Q: What is the target?

A: It is ycf27, a putative transcriptional regulator from Micromonosporaceae, possibly just one domain of it. The binder is a nanobody, numbered sequentially along its chain rather than by an antibody scheme.

Target: MNENLILIADDDADVRDLLSVSLEAAGFRAVGAKDGHTAARILTVAKPIGMITDVRMPAMNGMELCQLARSTPSVRDMAILMVSGNSHAYDVDAGMISGADGYLAKPLTPKDLVAELQNLISRRHPAA

Starting nanobody: EVQLVESGGGLVQAGGSLRLSCVASGITVADSALAWYRQPPGNERDWVATIQGDFTAYADSVKGRFTVSRDNAKNTLYLQMNSLEPEDTATYYCWDYATDIWGQGTLVTVSS

Structure prediction before any mutation:
Amino acid sequence: MNENLILIADDDADVRDLLSVSLEAAGFRAVGAKDGHTAARILTVAKPIGMITDVRMPAMNGMELCQLARSTPSVRDMAILMVSGNSHAYDVDAGMISGADGYLAKPLTPKDLVAELQNLISRRHPAA
Amino acid sequence: EVQLVESGGGLVQAGGSLRLSCVASGITVADSALAWYRQPPGNERDWVATIQGDFTAYADSVKGRFTVSRDNAKNTLYLQMNSLEPEDTATYYCWDYATDIWGQGTLVTVSS
Repeated sequence: MNENLILIADDDADVRDLLSVSLEAAGFRAVGAKDGHTAARILTVAKPIGMITDVRMPAMNGMELCQLARSTPSVRDMAILMVSGNSHAYDVDAGMISGADGYLAKPLTPKDLVAELQNLISRRHPAA
Repeated sequence: EVQLVESGGGLVQAGGSLRLSCVASGITVADSALAWYRQPPGNERDWVATIQGDFTAYADSVKGRFTVSRDNAKNTLYLQMNSLEPEDTATYYCWDYATDIWGQGTLVTVSS
């Protein structure tokens, strides 16, 4: 896996841009995907160490992206943080079954998202 | 060299069925993340289905009607298309996530 790369899967360009800036300030490289099939391409090719994914996206949704990642040996151990909007209900149990490591409900700050993602990465990839 | 070769397209009446094949060389289908896309006449390519290991996913427009599968011994990806509708008319492509290689496409025409 690419130990410095984070995938941001969200159809909102402003969210992708804001998170990219915050992740880069934290020392990561960020790559964005506007839909699920683009995110699926990036996760299989670029093999990021972590992903922040919206639950709802066009094409392949965030739960399906989690299932794909866990089925793909090269990124099976990727840290996955799902986020959901206040206007949408989500089922934490369904997300955990799909393979996400964490869930956060919007609204939240990019700083909180980056901190939680770093925590999830540390849990998956403790110092060897 | 990686190659993907689609076949099985043709003319079919609405409500009918077709099975598309994608024979791969240069990659092992059993170990690959693979997808079907389609391009309706005059439109962009649309995602149809993905398979990796036991994982499958489908576009909403084809759920319950299409099934992606593979035969690892033949190194072949399949798309079983049932209950075909005229809006399924498109050129169908198989695609490999890791190599970004496309097949040449196979045309499916669904008539009413």

Q: Where is the site?

A: It spans the target's helical residues H37, A40, R41, T44, V45, E64, Q67, L68 and S71, and its loop residues A59, M60 and T72. All structures and binding effects here are computed, not measured. Each variant is compared with the template, the best design so far.

Q: What does Y97R do in the nanobody's CDR3?

A: It is predicted to bind much worse. The tyrosine lies against the target's A40, R41 and T44, whereas the arginine variant cannot be placed reliably. Losing the ring and bringing a positive charge near R41 may both hurt.

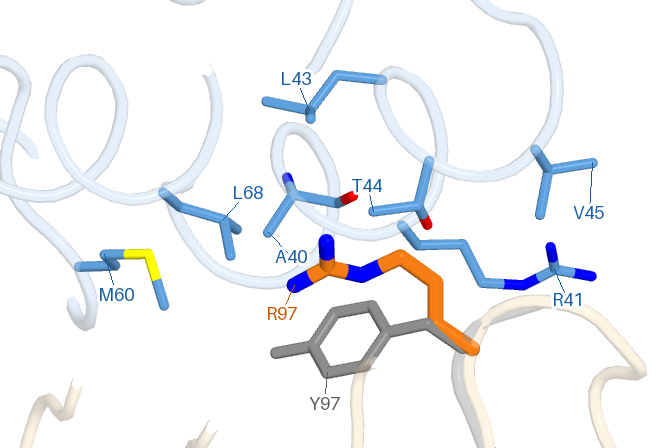
Y97R is overlaid on the template's pose near target A40, R41 and T44, with the old side chain gray, the new one orange and the target blue. Throughout, dashed lines are the polar contacts of just the one model drawn; the text counts only contacts that most of the models share.

Q: And D100Y, in the same loop?

A: This is computed to be strongly unfavorable. The aspartate forms a salt bridge with the target's R41, which neutral tyrosine cannot replace, and no dependable binding arrangement emerges.

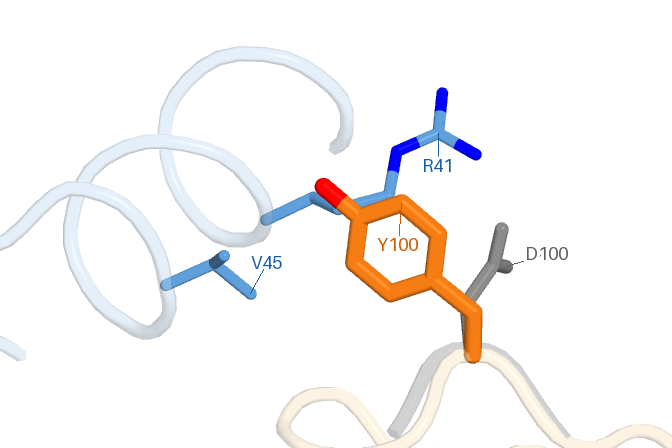
D100Y is shown with target R41 and V45.

Q: How about Y97E?

A: Predicted binding is far worse. Glutamate could in principle pair with the target's R41, but the complex becomes uncertain. With either charge faring badly, the ring's broad contact seems to be what matters.

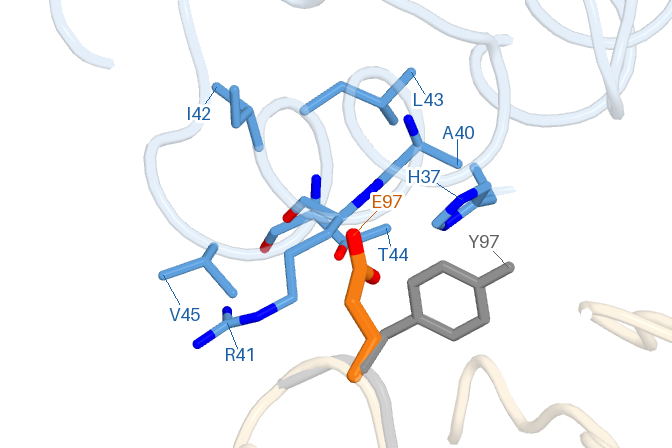
Y97E is overlaid on the template's pose near target A40, R41 and T44.

Q: What happens with F55V in CDR2?

A: It is computed to be highly unfavorable. Phenylalanine covers the target's M60, E64, Q67 and L68. Valine is probably too short to span that patch, and its variant has no trustworthy placement.

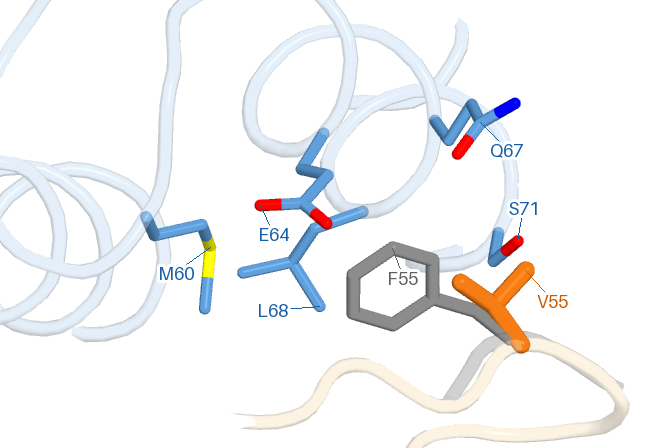
F55V is overlaid on the template's pose near target M60, E64, Q67 and L68.

Q: What about W95Y in CDR3?

A: It is predicted to bind much better, and becomes the template. Tryptophan rests against the target's R41, while tyrosine meets H37 instead. The nanobody's A98 backbone gains a hydrogen bond to R41, and its W102 reaches H37. Its W47 leaves H37, and Q52 loses a hydrogen bond to the backbone of target S71. The smaller ring may let CDR3 settle more closely around R41.

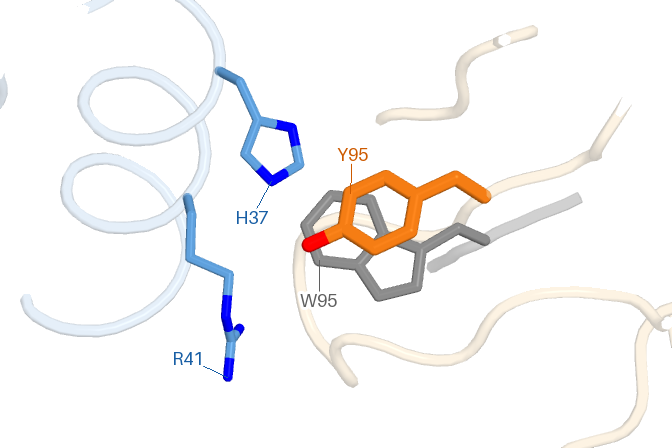
W95Y is shown with target H37 and R41.

Q: With Y95 in place, what does Q52L do in CDR2?

A: The variant is predicted to bind far worse. Glutamine sits against the target's L68 and S71. Leucine might seem a good partner for L68, yet it yields no reliable complex, perhaps because this spot needs a polar tip.

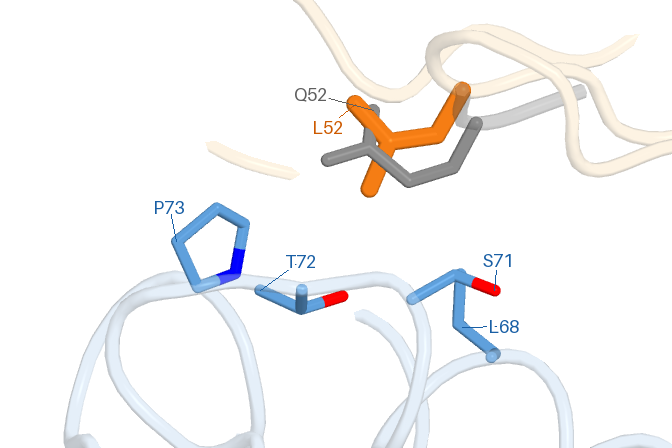
Q52L is shown with target L68, S71 and T72.

Q: And Y95I?

A: That edit is computed to be very unfavorable. Isoleucine only grazes the target's H37, where tyrosine makes firm contact. The nanobody's Y97 picks up H37, but the backbone hydrogen bonds from Y97 and A98 to R41 vanish, as does F55's contact with target M60. A flat ring of tyrosine's size seems to seat the loop best.

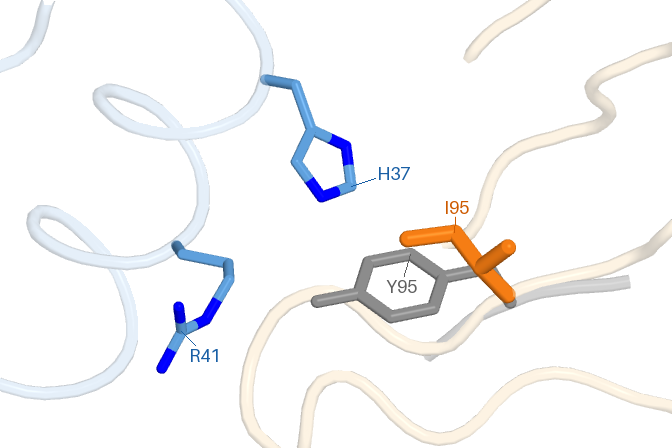
Y95I is shown with target H37 and R41.

Q: How does A33Q fare in CDR1?

A: It is predicted to bind worse. Alanine hardly reaches the target's T44, while glutamine touches it and forms a hydrogen bond. However, the nanobody's F55 gains target S71 and loses M60. The new bond apparently does not make up for that lost hydrophobic contact.

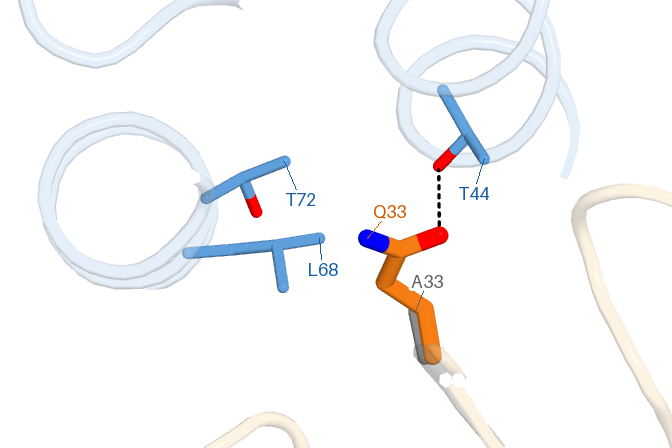
A33Q is shown with target T44, L68 and T72.

Q: What about Q52A?

A: The computed effect is strongly unfavorable. Glutamine's contact with the target's L68 and S71 dwindles to a faint brush with those residues and T72. F55 also leaves M60, and the CDR3 backbone bonds to R41 disappear, so this side chain may help position the whole nanobody.

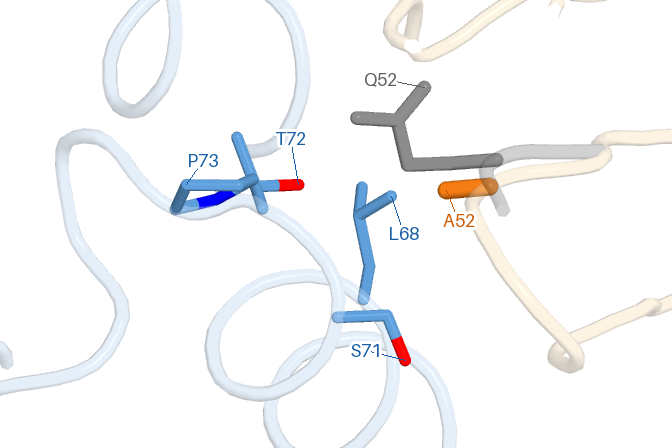
Q52A is shown with target L68, S71 and T72.

Q: And Q52T?

A: It too is predicted to bind much worse. Threonine keeps the target's L68 but not S71, and the same M60 contact and R41 backbone bonds are lost. Polarity without glutamine's reach appears insufficient.

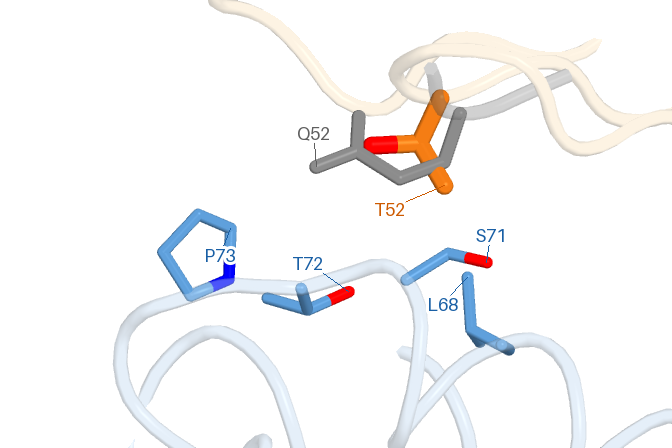
Q52T is shown with target L68, S71 and T72.

Q: Back in CDR3, what does D100W do?

A: It is computed to be highly unfavorable. Aspartate both lies against the target's R41 and pairs with its charge. A bulky, neutral indole cannot supply that pairing, and the model finds no convincing way to dock the variant.

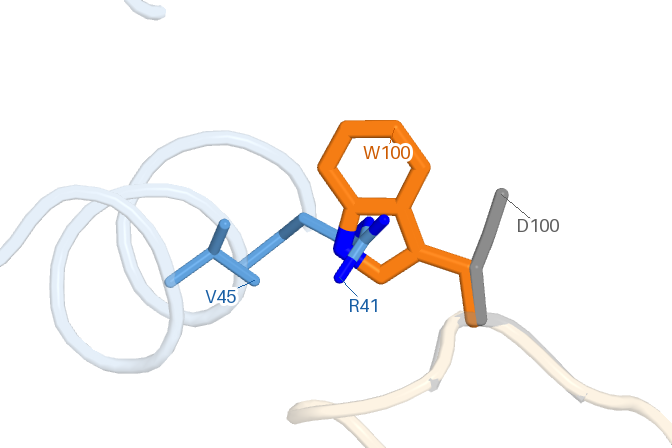
D100W is overlaid on the template's pose near target R41 and V45.

Q: What about D100L?

A: Predicted binding is again far worse. Leucine trades the R41 salt bridge for contact with the target's V45. The nanobody's W47 returns to H37, Q52 regains its bond to the S71 backbone, and Y95 moves from H37 to R41, while the CDR3 backbone bonds to R41 are lost. This resembles the starting arrangement, suggesting that aspartate helps hold the loop at R41.

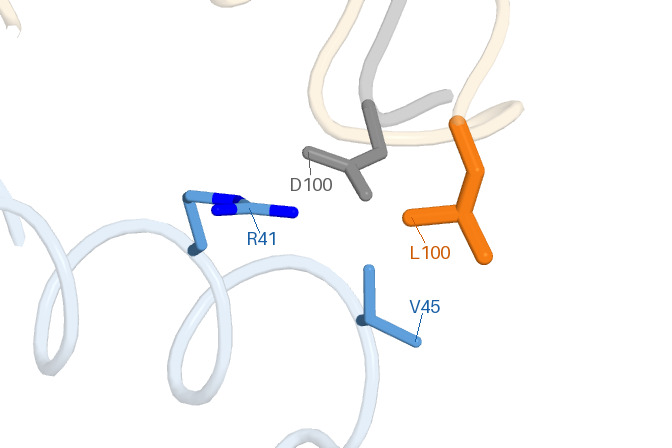
D100L is shown with target R41 and V45.

Q: How does Y97V fare?

A: It is predicted to bind much worse. Valine still touches the target's A40 and R41, but the backbone hydrogen bond from this position to R41 is gone. A short, branched side chain may support the loop less well than a ring.

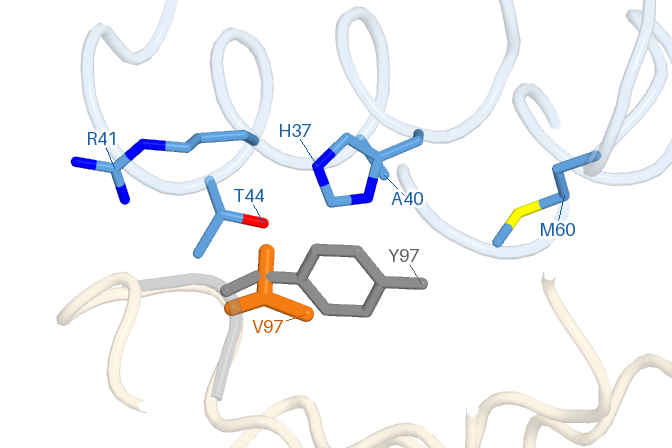
Y97V is shown with target H37, A40 and R41.

Q: What does Q52K do?

A: It is computed to be very unfavorable. Lysine keeps the target's L68 and exchanges S71 for T72. That small shift does not explain so large a drop, though a charge may be poorly tolerated where a neutral amide sits.

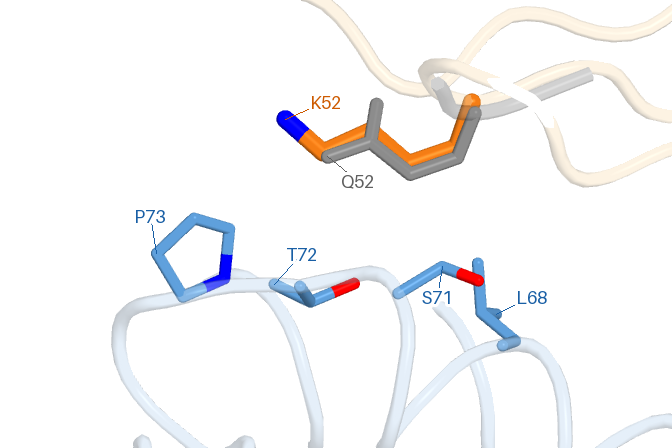
Q52K is shown with target L68, S71 and T72.

Q: And Y97Q?

A: This variant is predicted to bind far worse. Tyrosine's contacts with the target's A40 and R41 give way to an uncertain complex. Glutamine is neutral, so the result again points to the missing ring rather than charge alone.

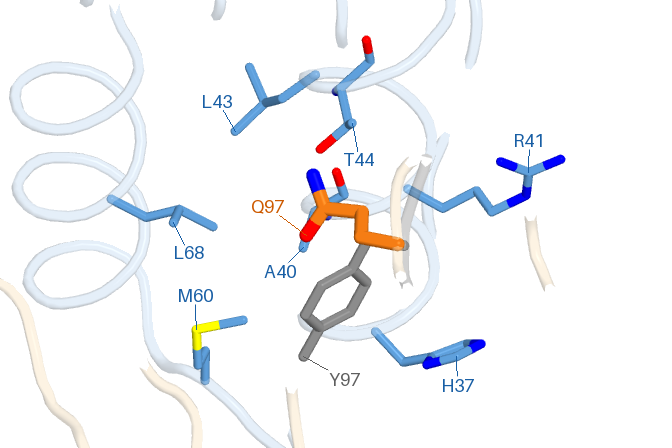
Y97Q is overlaid on the template's pose near target H37, A40 and R41.

Q: What happens with A33L?

A: It is computed to be favorable, and joins Y95 in the template. Where alanine only skims the target's T44, leucine nestles against A40 and L68, plausibly filling a hydrophobic gap between them. The nanobody's Q52 leaves L68 and S71 and forms a hydrogen bond with T72. Its Y97 gains target M60, while F55 loses E64.

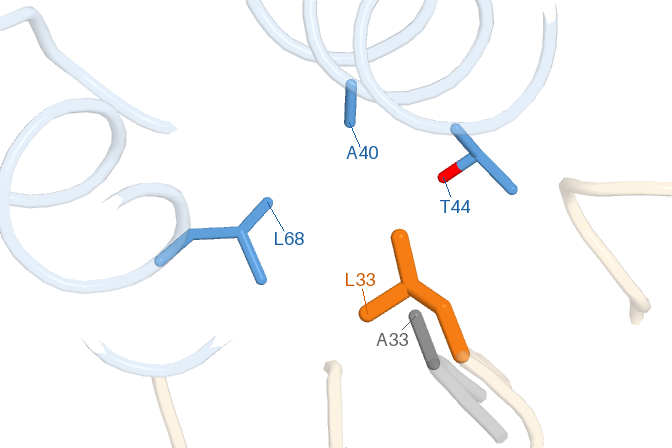
A33L is shown with target A40, T44 and L68.

Q: On that template, what does F55L do?

A: It is predicted to bind much worse. Phenylalanine covers the target's M60, Q67 and L68, but leucine meets S71 instead, and the nanobody shifts. Its W47 trades side-chain contact with A59 for a backbone-to-backbone hydrogen bond and reaches E64, its T50 moves from M60 to L68, and L33 loses L68. As with valine, hydrophobicity without the broad ring seems unable to hold the pose.

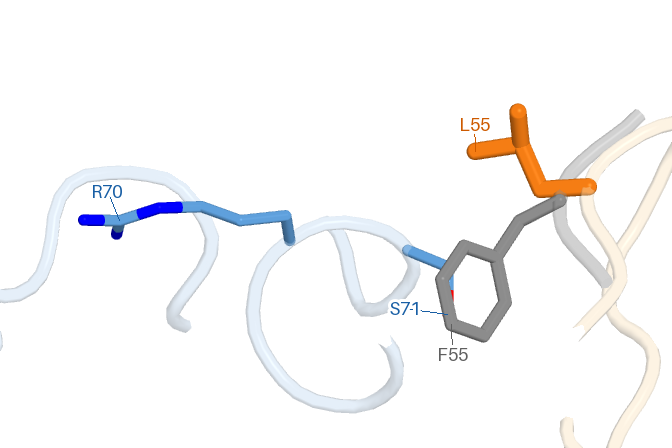
F55L is shown near target R70 and S71, with the earlier binder overlaid on the new pose.

Q: And L33Y?

A: The edit is computed to be strongly unfavorable. Leucine fits against the target's A40 and L68, whereas the tyrosine variant has no credible placement. The larger, rigid ring may overfill the space.

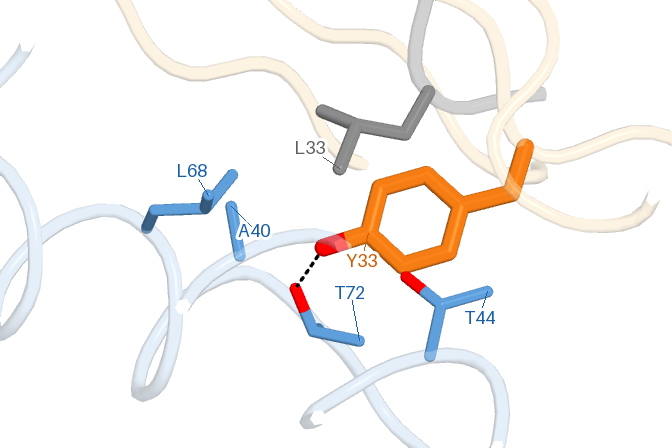
L33Y is shown with target A40, T44 and L68.

Q: Which design comes out best overall?

A: The one carrying W95Y and A33L. It is predicted to bind far better than the starting nanobody, and its interface is modelled with confidence.

Final nanobody: EVQLVESGGGLVQAGGSLRLSCVASGITVADSLLAWYRQPPGNERDWVATIQGDFTAYADSVKGRFTVSRDNAKNTLYLQMNSLEPEDTATYYCYDYATDIWGQGTLVTVSS

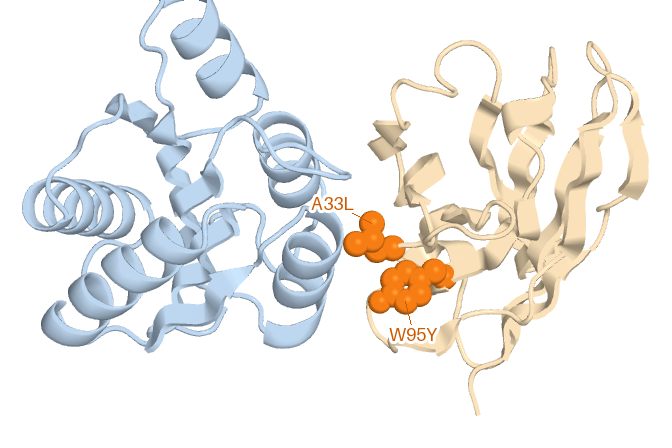
The whole final complex is shown with the target pale blue, the binder pale orange and the W95Y and A33L side chains as orange spheres.

Q: What does this target want from a binder?

A: Around the target's H37 and R41, the predictions favor tyrosines at nanobody positions 95 and 97, with the backbone of 97 and 98 hydrogen-bonded to R41. They favor aspartate at 100, although in the final model it touches R41 without a salt bridge. Across the target's A40, M60 and L68, they favor leucine at 33 and phenylalanine at 55, with glutamine at 52 bonding to T72. The framework's Y37 and W102 meet target H37, W47 and CDR2's T50 meet M60, and A57 meets E64, but these positions are untested.

The predictions argue against removing the rings at 55, 95 or 97, using tryptophan at 95, putting hydrophobic residues at 100, swapping glutamine at 52 for a shorter, nonpolar or positive side chain, and placing glutamine or tyrosine at 33. A new local contact tends not to pay when it costs the hold on the target's M60 or R41.